The target was a receptor protein-tyrosine kinase from Ecdysozoa, possibly a single domain of it.

Target sequence: ESDPICMVLEYLPNGDLRSFLKRREHKLSYGAQIFLATQAASGMKYLESLDFVHRDLAARNCLIGDHLALKIGDFGMACSAYADDYWRLEQTERTRLPVRWMAWESLLLNRFTTKSDIWSFGVLLWEVLTFATTSPYPTLSNLLVLKNAELISKAASDATYLPCPERCPKEIYDLMLECWRRGEADRPSFREIHLFLRRKNLGFDPTSAV

Starting minibinder sequence: MKSKIRVKIKYDQDLIDWLREKGFDVEVEPAPDSDEGLYILYVRDPDGDKEKLRLMHYILVAIIGDEADITLTIED

A model of the two together, with the target as the first chain:
């Protein structure tokens, strides 16, 4: 294969990352999984540099092209500060909030920042390492997810976090836990996440991957 | 007229209990005859704290907005 990667991507989109992961359950190598996550971190690093808050980062909102190329998509929930202020009281049935991906401060306080995007990235990383076979917190109702966010906000010892995925290295799960720190300032930046994930996957060649 | 959140939803005692735990007055009544099995919750803050009510409206939209009709009324 000598063709440029961008030409292949133009003709063969592979849909969203969530569907892609499910189709490839246990068929993607660990290196491929980390390569996908690294690209998501890179895209979010760019958005962070623009002070742009995504608000809906999840596998369903990432698009996959050929050779495992990934792009961040679906900015429908992202809004300017001015538009957001005028729409909060009228956004009843037209806005569905992704409660299972939201940081506690977003769910409880309606606060969205790059640090709340970091929380959502931790959930995205979890989705990638579990092949998105289940939604986050599959045994909890939305009310129970909310009650768990209340426990997290109080630093309660019985708060629940997503479990370590099967065969997930400890350092990758530790990264997820760092993304889910209670204090926004204690969470890593996307620049730090991107560098960390790149180091874990040096030498990976996406043109050879399935 | 006092500020309130009106929620039309299937009966959910856990939601009602939670709202009361958060300090809201919750009045529950069956929905009119055309809405089989639905109930209307009127959620009010007993102290009239409009910002507390606005935040609860946001939270309710987040957790039950897919399955409920939710309307916020703010009166000065």

All structures and binding outcomes here were estimated by computation, and none was measured.

Round 1 applied p.Leu55Phe + p.Val61Ile to the starting design, and predicted binding was greatly reduced. In the binder's second helix, Leu55 had rested against target Leu109, while Val61 only grazed target Thr95. Both replacements added bulk and may have crowded the interface, but the variant had no reliable bound structure to show this. The starting design remained the parent.

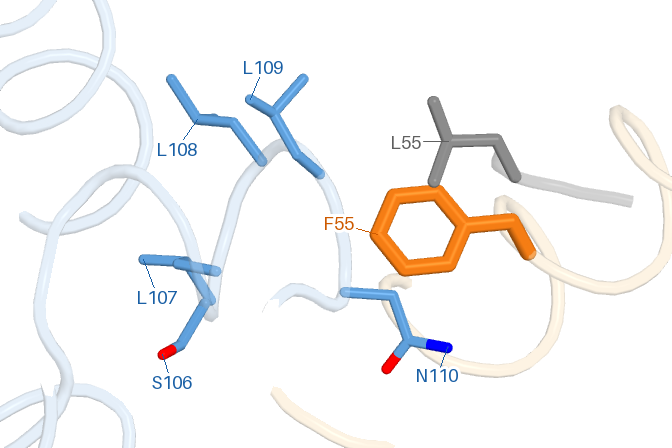
Close-up of p.Leu55Phe near target Leu108, Leu109 and Asn110, with the old side chain gray, the new one orange and target residues blue. Each close-up shows one of several predicted models, with close polar atoms joined by dashes; the description keeps to bonds found in a majority of the models.

In round 2, p.Leu38Lys + p.Ala62Thr improved predicted binding. Binder position 38, in a loop, made no lasting target contact as either residue. In the second helix, Ala62 had reached only target Leu97, whereas Thr62 also met Met102 and Leu107. Fuller packing of this hydrophobic patch plausibly helped, although the replacements were not tested separately. Meanwhile, binder Tyr58 lost contact with target Leu97 and Leu107, and binder Ile63 stopped packing against target Asn142. This variant became the parent.

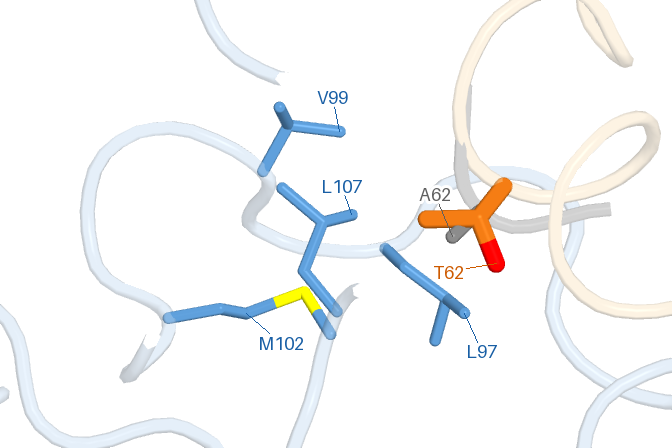
p.Ala62Thr among target Leu97, Val99, Met102 and Leu107.

Round 3, p.Leu55Phe + p.Asp66Gly, was predicted to impair binding severely. Binder Asp66, a loop residue that initially formed a salt bridge with target Arg96, had no stable contact in this parent. No dependable complex emerged. Phenylalanine may have fitted poorly against target Leu109, or glycine may have loosened the loop.

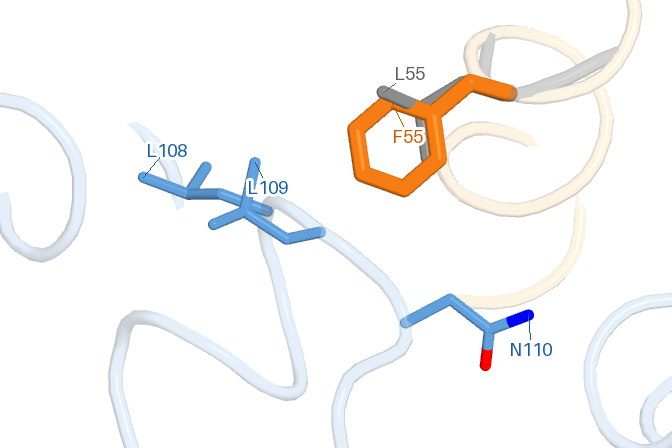
p.Leu55Phe near target Leu108, Leu109 and Asn110, overlaid on the parent's pose.

With p.Arg54Lys + p.Tyr58Arg, round 4 was far less likely to bind, by the model. Binder Arg54 had no persistent target partner, but Tyr58 had lain against target Asn110 and hydrogen-bonded to the backbone of Ser106. A flexible, charged arginine was probably a poor substitute for that ring, though the variant could not be placed with confidence.

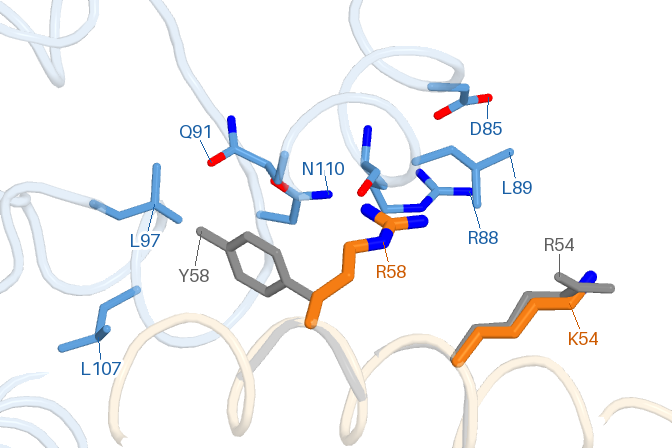
p.Arg54Lys + p.Tyr58Arg laid onto the parent's pose, with target residues including Leu97, Leu107 and Asn110.

Round 5 combined p.Leu55Phe + p.Ile59Leu, and predicted binding fell sharply, leaving no credible complex. Binder Ile59, also in the second helix, had packed against target Leu108 and Leu146. Leucine kept its size but moved the branch point, which can matter in a snug site. Still, Phe55 was common to three large losses, making it the stronger suspect.

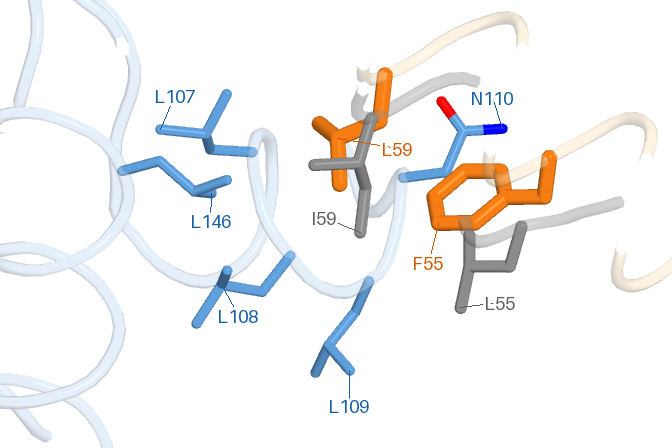
p.Leu55Phe + p.Ile59Leu beside target Leu108, Leu109 and Leu146.

Round 6, p.Lys22Asn + p.Asp66Glu, greatly reduced predicted binding. Lys22, in the binder's first helix, had formed a salt bridge with target Glu150, which a short, neutral asparagine could not reproduce. Glutamate kept the charge at binder position 66 but lengthened the side chain. With the binding arrangement uncertain, their effects could not be separated.

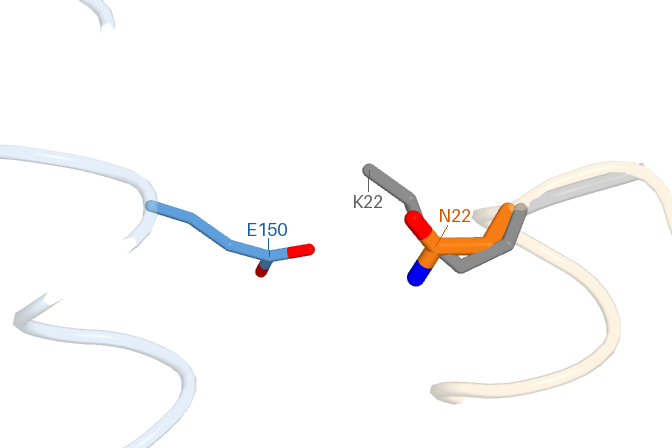
p.Lys22Asn near target Glu150, superimposed on the parent's pose.

After p.Leu19Ile + p.Lys22His in round 7, the binder was predicted to bind better. Position 19, in its first helix, made no consistent target contact before or after. His22 exchanged the salt bridge with target Glu150 for a hydrogen bond, suggesting that a charge pair was not essential there. Binder Tyr58 also regained target Leu97. Either replacement might have adjusted how the helices sat. This variant became the parent, and in it binder Asp66 again paired with target Arg96.

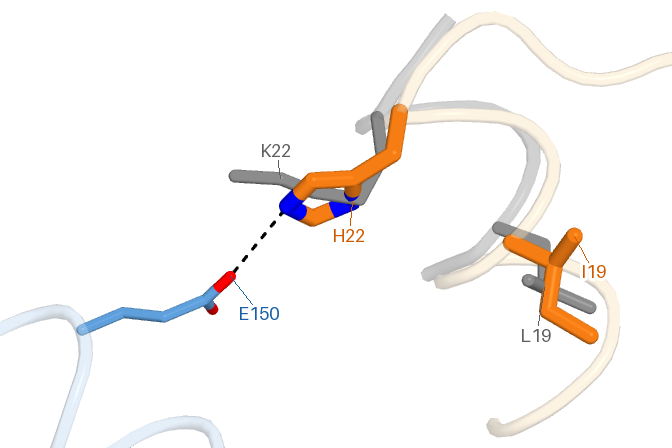
p.Leu19Ile + p.Lys22His with target Glu150.

Round 8 introduced p.Leu15Gln + p.Tyr58His, which was predicted to impair binding heavily. Binder position 15 only brushed target Leu143 as either residue. His58 kept the contacts with target Ser106 and Asn110 and added hydrogen bonds to Asn110 and the Leu107 backbone, but lost Leu97. Extra hydrogen bonds thus did not ensure a better prediction. The smaller, more polar ring may have suited the site less well, or Gln15 may have unsettled the binder's first helix.

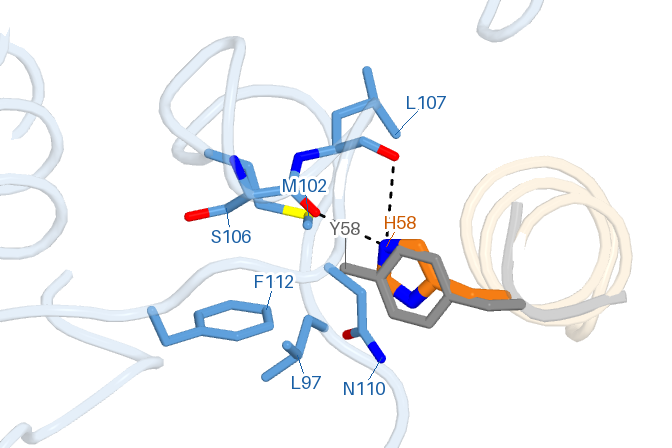
p.Tyr58His among target Leu97, Ser106, Leu107 and Asn110.

The round 9 variant, p.His22Arg + p.Asp66Pro, was much less likely to bind, by the model. Binder Arg22 formed a salt bridge with target Glu150. Pro66, however, gave up both packing and charge pairing with target Arg96 and merely skimmed Thr95. That loss, perhaps together with proline's constraint on the loop, offered the likelier explanation.

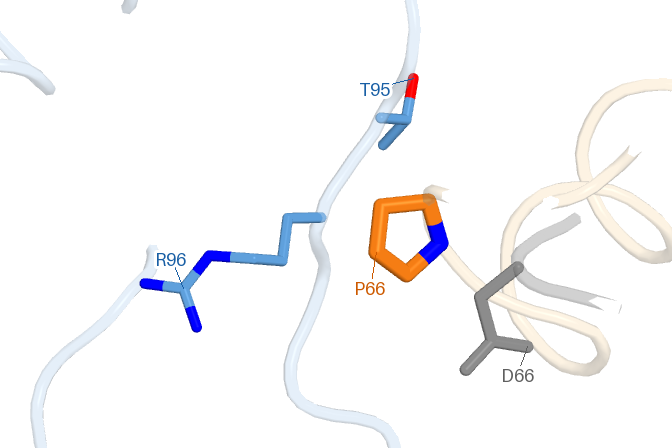
p.Asp66Pro beside target Thr95 and Arg96.

In round 10, p.Leu55Lys + p.Thr62Val brought a steep drop in predicted binding and no trustworthy complex. Lysine put a charge where binder Leu55 had met the hydrophobic target Leu109. Valine was nearly the same shape as binder Thr62, which had packed against target Met102 and Leu107, so the lysine seemed more disruptive, though the lost hydroxyl could also have mattered.

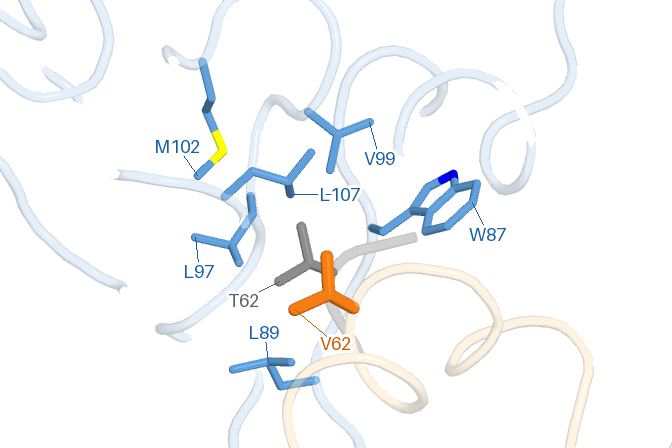
p.Thr62Val near target Leu97, Val99, Met102 and Leu107.

Round 11 tried p.Trp18Tyr + p.Ile59Phe, and predicted binding was drastically reduced. Trp18, in the binder's first helix, had spanned target Leu143, Leu146, Lys147 and Glu150, also hydrogen-bonding to Glu150. Tyrosine offered less surface, while phenylalanine may have overfilled the space beside target Leu108 and Leu146. The variant's placement was too uncertain to check either idea.

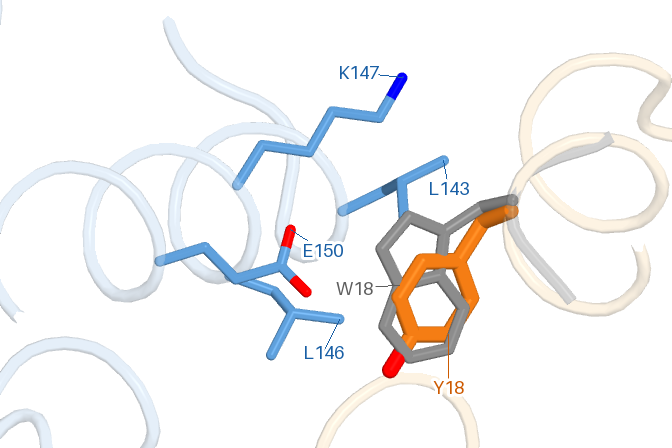
p.Trp18Tyr overlaid on the parent's pose, beside target Leu143, Leu146, Lys147 and Glu150.

Round 12, p.His22Lys + p.Asp66Ala, reduced predicted binding. Binder Lys22 restored the salt bridge to target Glu150, but Ala66 only lightly touched target Arg94, Thr95 and Arg96. As in round 9, a charge pair with Glu150 apparently did not make up for losing the one with Arg96.

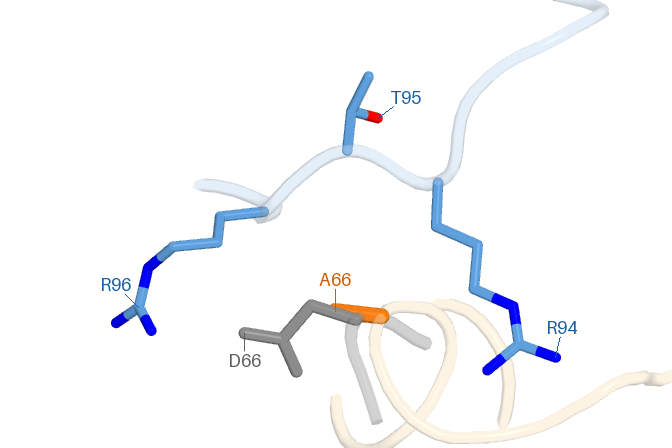
p.Asp66Ala next to target Arg94, Thr95 and Arg96.

For round 13, p.Trp18Tyr + p.Thr62Leu was predicted to impair binding. Binder Tyr18 kept all of tryptophan's partners and the hydrogen bond to target Glu150, and Leu62 still met target Met102 and Leu107. Binder Ile63 regained packing against target Asn142, while Tyr58 lost Leu97. Similar shifts had accompanied the gain in round 2, at least for Tyr58, so the contacts did not readily explain the decline. Since Tyr18 could support a modelled complex, Phe59 looked the greater problem in round 11.

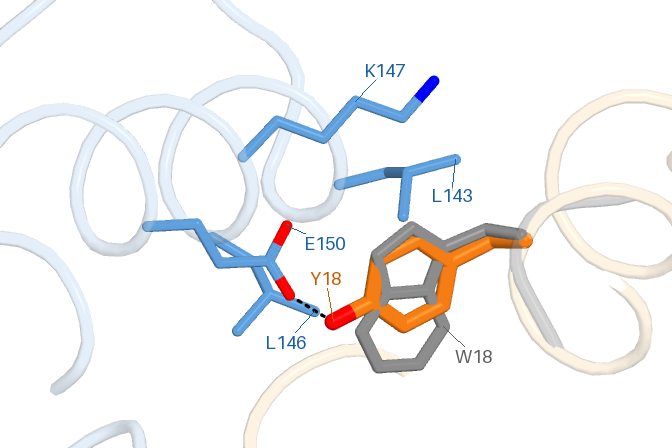
p.Trp18Tyr against target Leu143, Leu146, Lys147 and Glu150.

With p.Ile59Ala + p.Ile63Phe in round 14, predicted binding was greatly reduced, and no convincing complex formed. Both binder isoleucines, a helical turn apart, had packed against target Leu146, and Ile63 also made a backbone hydrogen bond with target Asn142. Shrinking one and enlarging the other probably spoiled their joint fit.

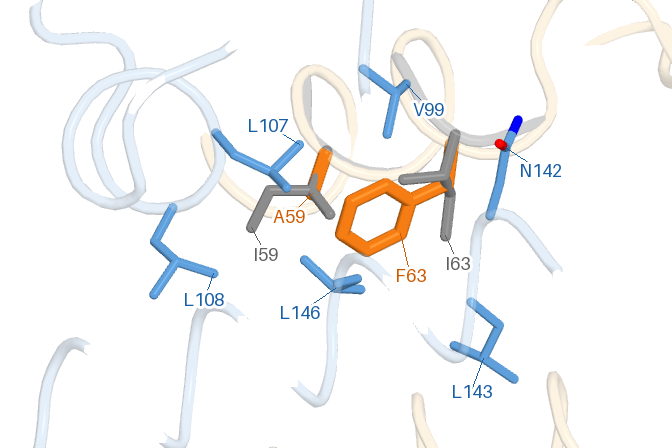
p.Ile59Ala + p.Ile63Phe laid onto the parent's pose, near target Leu108, Asn142 and Leu146.

Round 15, p.His22Tyr + p.Asp66Ser, left the design far less likely to bind, by the model. Tyrosine may have been too long to copy binder His22's hydrogen bond to target Glu150, and serine had no charge to offer target Arg96. The new contacts could not be established.

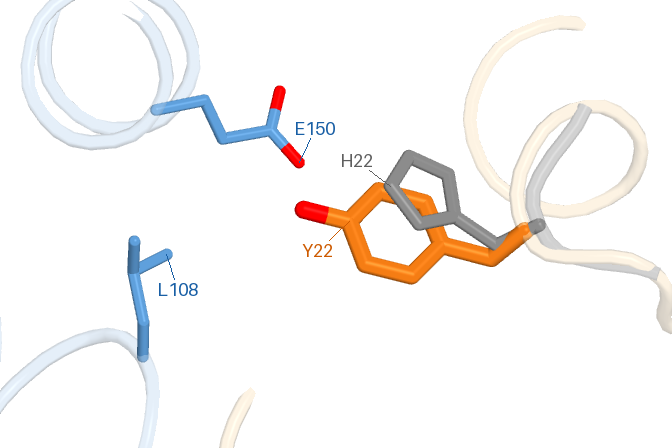
p.His22Tyr near target Leu108 and Glu150, superimposed on the parent's pose.

In round 16, p.Asp14Ala + p.Asp66Asn was predicted to impair binding severely, again without a well-defined complex. Asp14, in the binder's first helix, had scarcely reached target Leu143. Asn66 kept aspartate's shape without its charge, which pointed to the salt bridge with target Arg96, although removing Asp14 may also have contributed.

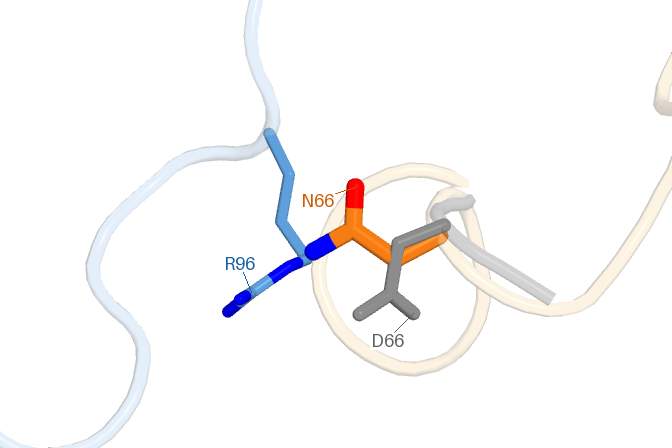
p.Asp66Asn beside target Arg96, overlaid on the parent's pose.

The best design was the round 7 parent, carrying p.Leu19Ile + p.Lys22His + p.Leu38Lys + p.Ala62Thr. Its interface was modelled with confidence, and its predicted binding was greatly improved over the start.

Final sequence: MKSKIRVKIKYDQDLIDWIREHGFDVEVEPAPDSDEGKYILYVRDPDGDKEKLRLMHYILVTIIGDEADITLTIED

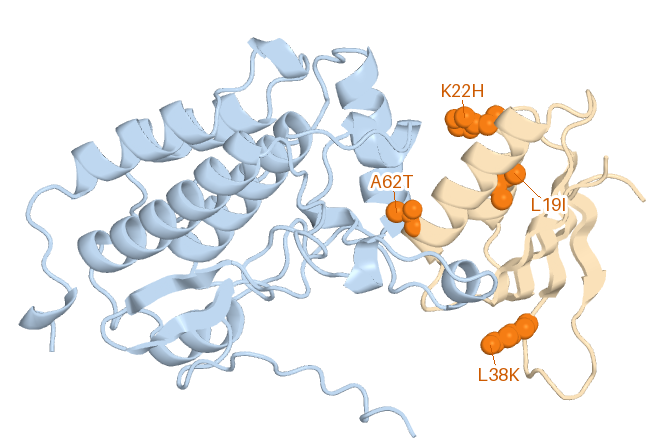
The whole final complex, with the target pale blue, the binder pale orange and side chains that differ from the start as orange spheres.

Against this target, the predictions favored a closely fitted hydrophobic core: binder Leu55 on target Leu109, Ile59 on Leu108 and Leu146, Ile63 on Leu146, and a modest threonine at 62 against Met102 and Leu107. They also favored large aromatics able to donate hydrogen bonds, with binder Trp18 across the target helix from Leu143 to Glu150, and Tyr58 reaching target Leu97, Ser106 and Asn110. The preferred polar partners were histidine at binder position 22 for target Glu150 and aspartate at 66 for target Arg96.

The changes to avoid were aromatic bulk at binder positions 55, 59 or 63, positive charge at 55 or 58, smaller rings at 18 or 58, and any substitute tried for Asp66, even glutamate. Because every replacement came with a partner, these preferences remained inferences from paired predictions.